The target was a DUF982 domain-containing protein from Hyphomicrobiales.

Target sequence: MSEKTFATPIHLKLSSKRQTVVRTVWEAHELLRQWPGRRGREYRAALQRCLDALDGLTSVNRASRCFAAAARESGLLLA

Starting nanobody, numbered sequentially along the chain: QVQLQESGGGLVQAGGSLRLSCAVSGSSVKILVMDWYRQAPGKQRELVASLVGRRYTKYADSVKGRFTITRDNAKNTVYLQMNSLKPEDTAVYYCHAFSTTGGPDVEPLHYWGQGTQVTVSS

The two are predicted to dock like this:
């Protein structure tokens, strides 16, 4: 995939008044650079998997799952 | 520890070219992302180009097709080749590095160079 788009967009609640929709691996990577949540195990895995997916070394779907897990770890995942 | 030193800026006529260099020294961590940002007077700093991992590149729409980011791992240097320069490219250009490696619980680190001025005259 040339744009590396998630099959299903990932919806986040960044604060009580701010929500965002992450549609691509690049958008996920950008958010991970300035991550508002916990930077635990799932965060570190998501950061690496998104880097790998951008490099074509793993699937977009794996990056998506890892990113969702990082969001869940920090309580940011809406759906 | 990690130090970034930009060079190659200067004054150039519209339509001209410049190549910026960013030398990386003193690293004790693995740097996975190298970027170029720019900041024009009165404006916010904006991402110009990013080199993620080994070969993934991303460019701001305003420079796409004109600028190219590359890396020479042997020299620990990142370059920004800027072609077909326009007056609106006038800005201070900053090299930036983002590290994701370290021990457990180590926060990701951002490193910035001092900036190099690029001025494009019409």
């Amino acid at each position: 995939m040339s744009e590396k788009t998630f099959a299903t967009p990932i919806h986040l609640k960044l604060s009580s008044k701010r929500q965002t929709v992450v549609r691509t691996v690049w958008e996920a990577h950008e958010l991970l650079r300035q991550w508002p949540g916990r930077r635990g195990r799932e965060y570190r895995a998501a950061l690496q998997r998104c880097l790998d997916a951008l490099d074509g070394l793993t699937s977009v779907n794996r990056a998506s799952r890892c990113f969702a897990a990082a969001a869940r770890e920090s309580g940011l995942l809406l759906a | 520890q990690v130090q970034l030193q930009e060079s190659g800026g200067g004054l150039v006529q519209a339509g001209g070219s410049l190549r910026l260099s960013c030398a990386v020294s003193g690293s004790s961590v693995k740097i996975l992302v190298m970027d170029w940002y720019r900041q024009a007077p009165g404006k916010q700093r904006e991402l110009v180009a990013s080199l993620v991992g080994r070969r993934y590149t991303k460019y701001a729409d305003s420079v796409k097709g004109r600028f190219t980011i590359t890396r020479d791992n042997a020299k620990n240097t990142v370059y920004l080749q800027m072609n077909s320069l326009k007056p609106e490219d006038t800005a201070v250009y900053y090299c930036h590095a983002f590290s994701t490696t370290g021990g457990p619980d180590v926060e990701p680190l951002h490193y910035w160079g001092q900036g190099t001025q690029v001025t494009v005259s019409s």

All structures and binding effects described here came from computation, and none was measured.

The first variant carried K30R in the binder's CDR1, where the lysine had no lasting contact with the target. Predicted binding was essentially unchanged. The arginine formed a hydrogen bond to target Q48, while binder P108 lost its packing against target Y43. An exposed polar contact may gain little over contact with water. The starting design remained the template, the best design so far and the basis for the next replacement.

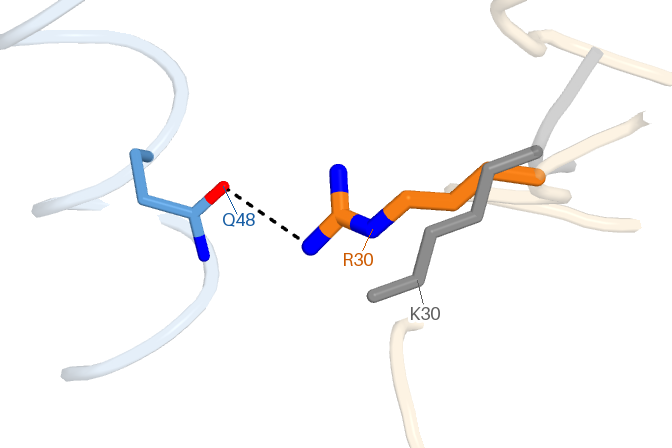
K30R is shown beside target Q48, with the old side chain in gray, the new one in orange and target residues in blue. Only one of the repeated predictions is pictured each time, with dashes for its possible hydrogen bonds; a bond that most other predictions lack is treated as absent in the text.

F98H replaced a CDR3 phenylalanine that lay against target R33 and L47. This was predicted to weaken binding, and the phenylalanine stayed. The histidine kept the contact with L47 but lost R33, and binder R55 and Y56 lost their backbone hydrogen bonds to target D55, although new hydrogen bonds appeared elsewhere. A smaller, more polar ring probably covered the leucine and the hydrocarbon stem of the arginine less well.

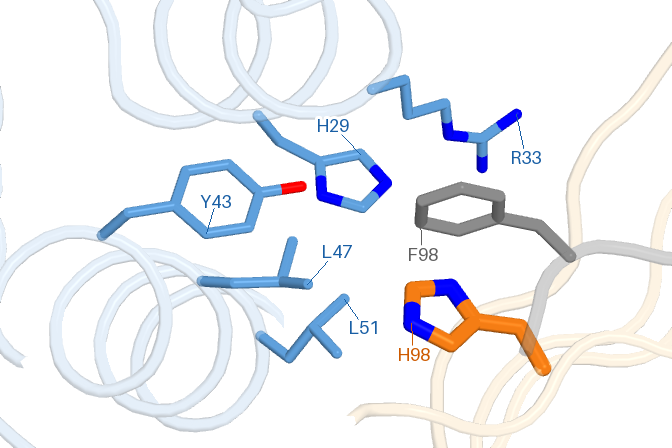
F98H is shown with target H29, R33, Y43, L47 and L51.

In CDR1, L32F changed a leucine that rested on target L51. The prediction showed no real difference in binding, so the template was kept. The phenylalanine also rested on L51, and binder T100 took over a contact with that residue from binder V52. The site seemed to accept a larger hydrophobic group without rewarding it. Binder R55 and Y56 again lost their backbone bonds to target D55, so that loss alone probably did not explain the F98H result.

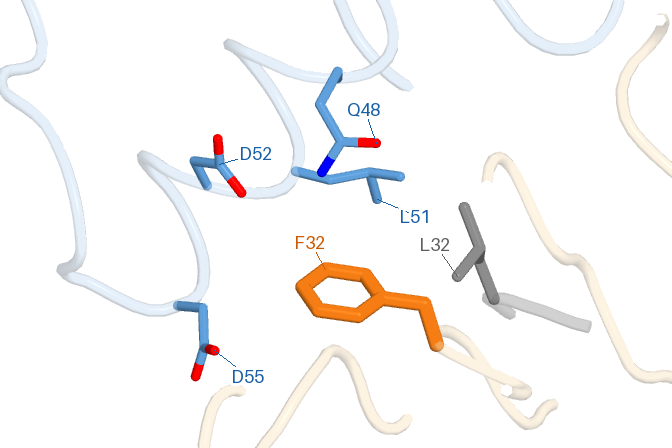
L32F is shown with target Q48, L51, D52 and D55.

E107D shortened a CDR3 glutamate that packed against target R39 and formed a salt bridge with it. Modelled binding stayed about level, and the replacement was set aside. The aspartate paired with target R44 instead, amid several other shifts in contacts. With more than one arginine along this part of the target, the acid may simply have traded one partner for a comparable one.

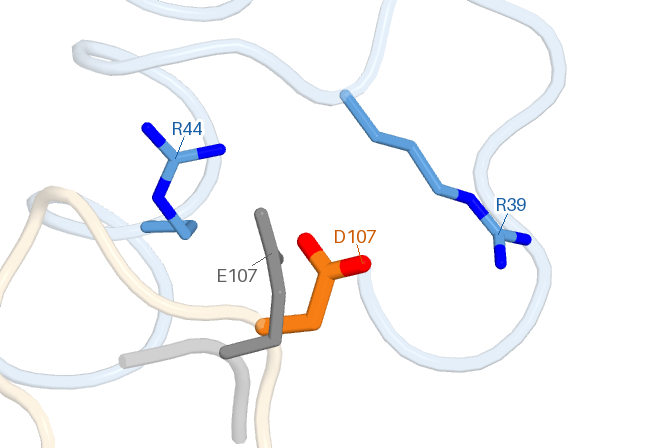
E107D is shown with target R39 and R44, with the old binder superimposed on the new pose.

Y56P replaced a CDR2 tyrosine whose ring lay against target W26 and L54 and whose backbone bonded to target D55. Binding was predicted to weaken, and the template kept its tyrosine. The proline only grazed target M1. Binder R54 and R55 also lost their backbone bonds to D55, and binder L32 left target L51. Proline has neither an aromatic ring nor a backbone NH, and it restricts loop shape, so both lost packing and a distorted CDR2 could have contributed.

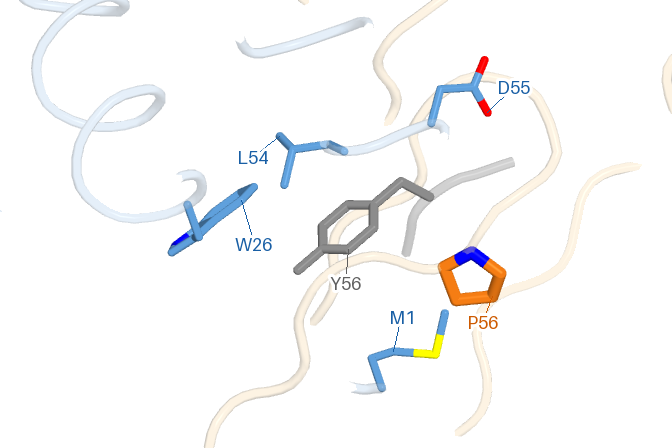
Y56P is shown with target M1, W26, L54 and D55.

P104S changed a CDR3 proline that had no consistent target contact. It was predicted to strengthen binding, and this variant became the template. The serine's backbone formed a hydrogen bond to target R44. Elsewhere, binder H110 bonded to target Q34 and binder S50 settled against target W26, while a few contacts disappeared, including the bond from S50 to target R33. Because the new bond at 104 used the main chain, the benefit may have come from freeing the loop more than from the serine hydroxyl.

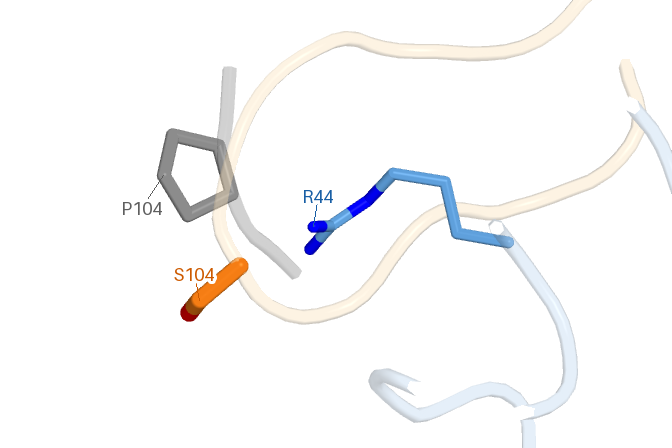
P104S is shown beside target R44.

Back in CDR2, R55Y replaced an arginine that held target D55 through a backbone hydrogen bond. The computed effect on binding was negligible, and the arginine was retained. The tyrosine made the same backbone bond, although binder H110 lost its bond to target Q34. A contact made by the main chain can survive a very different side chain, which likely explained the tolerance.

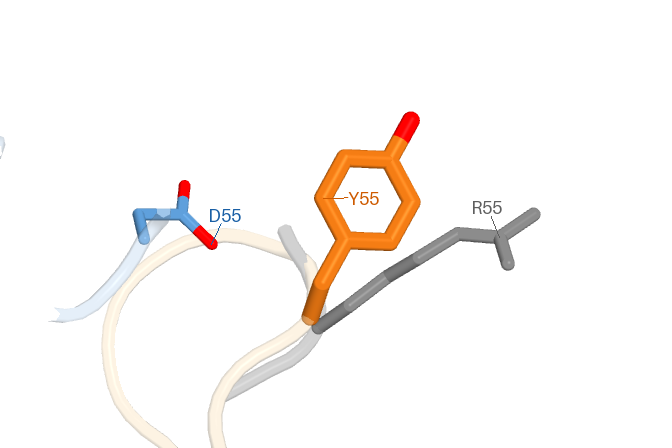
R55Y is shown beside target D55.

S50R changed a small CDR2 residue that sat against target W26. Predicted binding weakened sharply, and the variant was dropped. No reliable arrangement of the complex emerged, so the arginine's contacts could not be read. A long, positively charged side chain plausibly did not fit where serine had, and it would also have been close to the like charge of target R33.

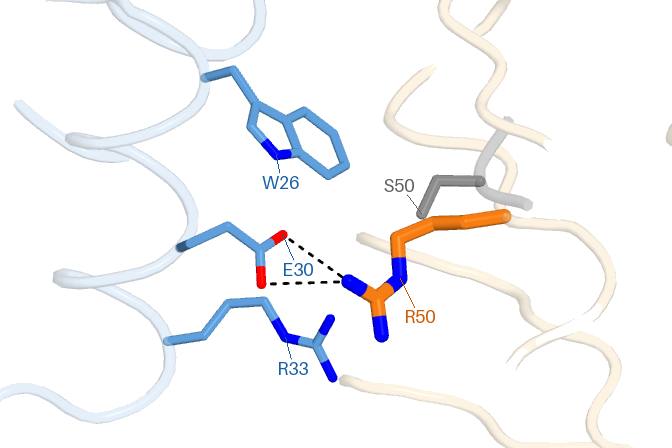
S50R is shown with target W26, E30 and R33.

P108V replaced a CDR3 proline that packed against target R39. The model predicted stronger binding, and the valine joined S104 in the template. It still packed against R39, while binder V52 gained contact with target W26 and binder Y56 regained its backbone bond to target D55. The bond from binder S104 to target R44 disappeared, as did those from binder H110 to target R33 and Q34. These exchanges gave no clear explanation, though valine may have preserved the nonpolar contact while letting the loop settle differently.

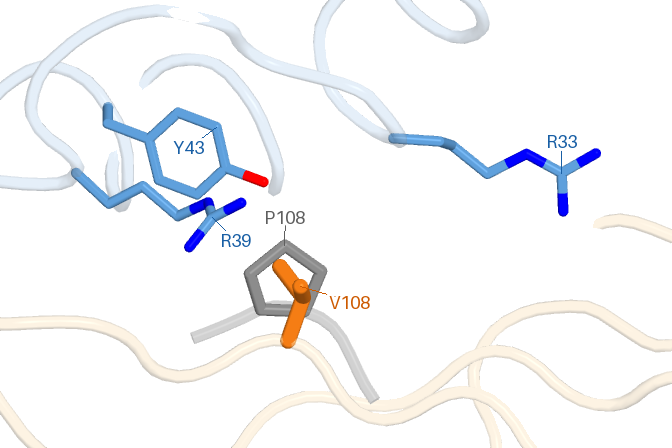
P108V is shown with target R33, R39 and Y43.

L32V returned to the CDR1 leucine that lay on target L51. This replacement was predicted to weaken binding and was not kept. The valine still touched L51, and new packing even appeared between binder V52 and target H29 and between binder D105 and target R38 and R39. The contacts therefore did not account for the decline. Given that phenylalanine had been tolerated, the position may have needed at least the reach of leucine to pack snugly.

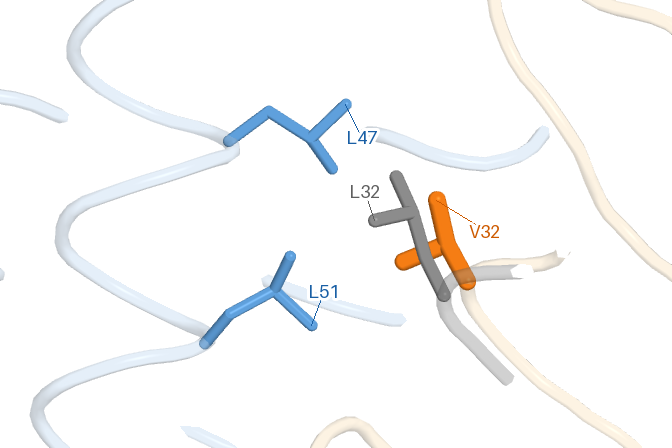
L32V is shown with target L47 and L51.

K30R was then tried on the template containing S104 and V108, in which the CDR1 lysine still had no stable target partner. Once again, predicted binding hardly moved, and the lysine stayed. The arginine bonded to target Q48 as before, while binder S50 lost its packing against target W26. Seeing the same result in two backgrounds suggested that this bond to Q48 was worth little.

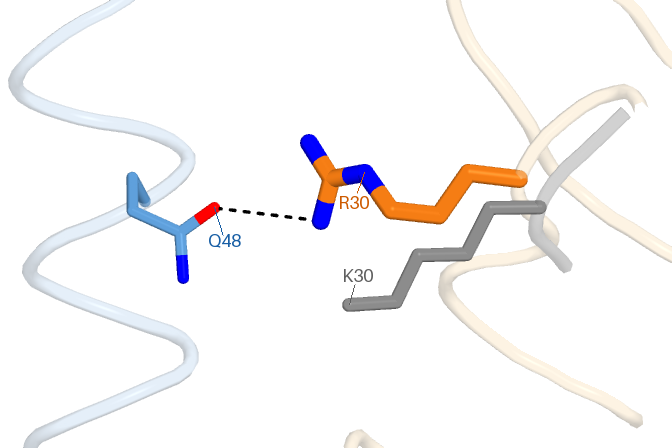
K30R is shown in the updated template beside target Q48.

K58Y replaced a CDR2 lysine that leaned against target W26. Binding was predicted to be about the same, leaving the template unaltered. The tyrosine also packed on W26, and binder D105 gained packing against target R38. Lysine has a long hydrocarbon stem beneath its charge, and that stem apparently served the tryptophan about as well as an aromatic ring did.

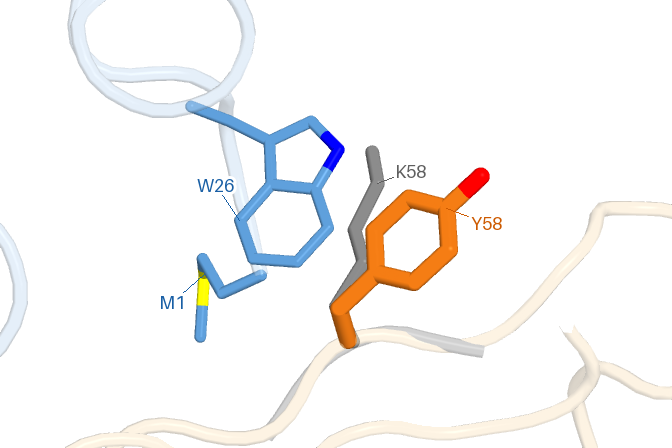
K58Y is shown with target M1 and W26.

V106P changed a CDR3 valine that packed against target Y43 and R44 and shared a main-chain hydrogen bond with target R39. Weaker binding was predicted, so the valine remained. The proline kept only the Y43 contact, and neighboring binder D105 lost its salt bridge to target R38, although binder H110 regained a bond to the backbone of target R33. Proline cannot donate a backbone hydrogen bond, and its fixed geometry probably disturbed the pairing of CDR3 with this target loop.

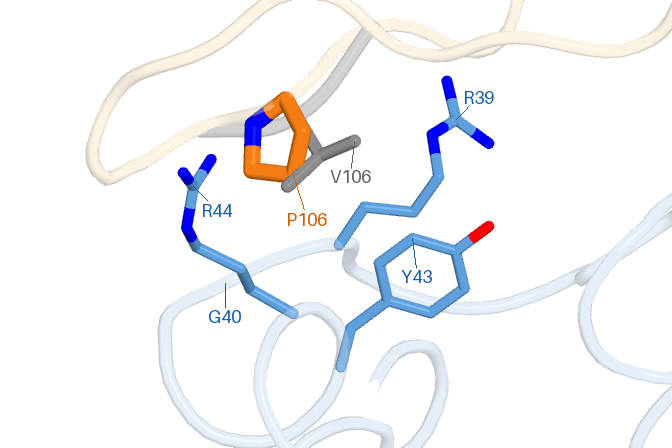
V106P is shown with target R39, G40, Y43 and R44.

In CDR1, V33A trimmed a valine that pressed against target R33. The replacement was predicted to strengthen binding and was carried into the template. The alanine itself only brushed R33, but binder S50 now bonded to that arginine and binder H110 bonded to its backbone. Binder V52 also gained packing against target H29. Removing bulk may have given the arginine room to meet its polar partners and let the surfaces sit closer together.

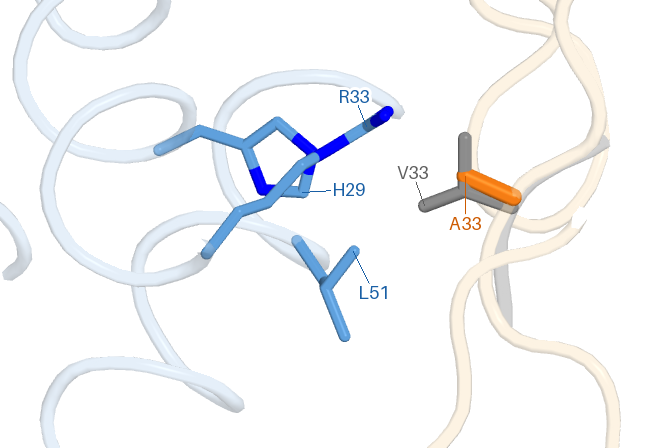
V33A is shown with target H29, R33 and L51.

V52H replaced a CDR2 valine nestled against target W26, H29 and L54. It was predicted to weaken binding greatly and was discarded. The histidine kept those packing partners and added hydrogen bonds to target H29 and E30, while binder S50 lost its bond to target R33. The contacts alone did not explain so large a decline. The cost of crowding a larger, polar ring into a mostly hydrophobic site may have outweighed the new bonds.

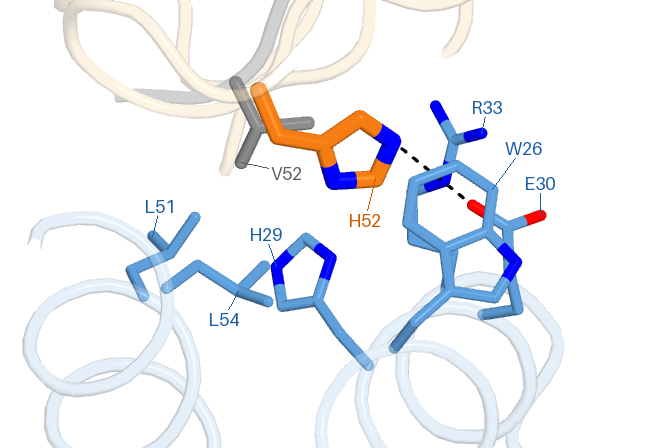
V52H is shown with target W26, H29, E30, R33, L51 and L54.

T57L changed a CDR2 threonine with no persistent target contact. The prediction left binding roughly where it was, and the threonine was kept. The leucine found no partner either. Although binder Y56 and K58 on either side both touched target W26, the side chain between them probably pointed away.

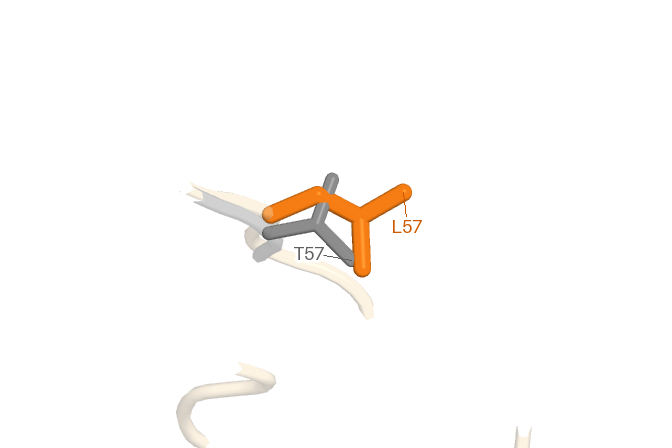
T57L is shown with no target residue near enough to be drawn.

S28G removed the side chain of a CDR1 serine that had no regular contact with the target. No appreciable change in binding was predicted, and the template stood. The glycine likewise made no steady contact, and any flexibility it added seemed to matter little this far from the interface.

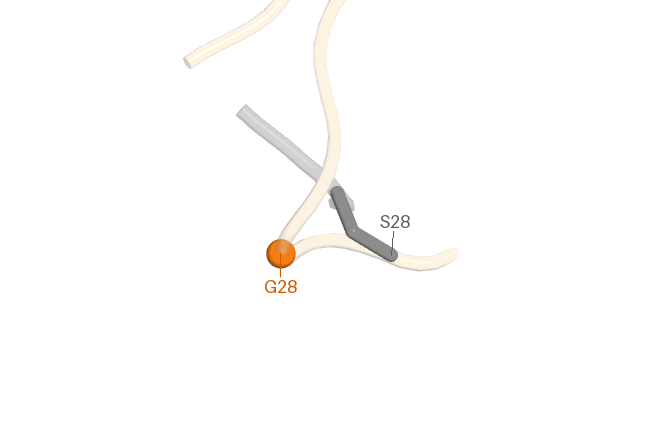
S28G is shown with no target residue close enough to appear.

The best design overall carried V33A+P104S+P108V. It was predicted to bind far more strongly than the starting nanobody, and its interface was modelled with confidence.

Final sequence: QVQLQESGGGLVQAGGSLRLSCAVSGSSVKILAMDWYRQAPGKQRELVASLVGRRYTKYADSVKGRFTITRDNAKNTVYLQMNSLKPEDTAVYYCHAFSTTGGSDVEVLHYWGQGTQVTVSS

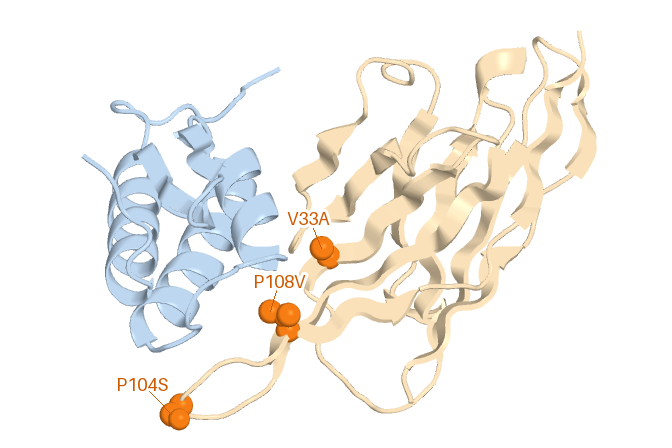
The final complex is shown with the target in pale blue, the binder in pale orange and the side chains that differ from the start as orange spheres.

Taken together, the predictions favored nonpolar cover for the target's helical face. Target W26 was surrounded by binder L47, S50, V52, Y56 and K58, with V52 and Y56 also covering target L54. The preferred choices were a small residue at binder 50, a compact hydrophobic one at 52 and tyrosine at 56, while lysine and tyrosine served equally at 58. Binder 32 suited leucine or phenylalanine against target L51, and binder 98 suited phenylalanine against target R33 and L47. Target R33 appeared to want space and polar partners, supplied by alanine at binder 33, a salt bridge from binder D35 and hydrogen bonds from binder S50 and H110.

The rest of the modelled interface relied heavily on the main chain. The backbones of binder R54 and R55 held target D55, binder G103 bonded to target R44, and binder V106 paired with target R39 while packing against Y43 and R44. Alongside them, the acid of binder D105 met target R38 and binder V108 packed on target R39. The predictions favored serine at 104 and valine at 108 over proline, and they disfavored introducing proline at 56 or 106. They also argued against arginine at 50, histidine at 52 or 98 and shortening 32 to valine, and they gave no reward for the replacements at peripheral binder positions 28, 30 and 57.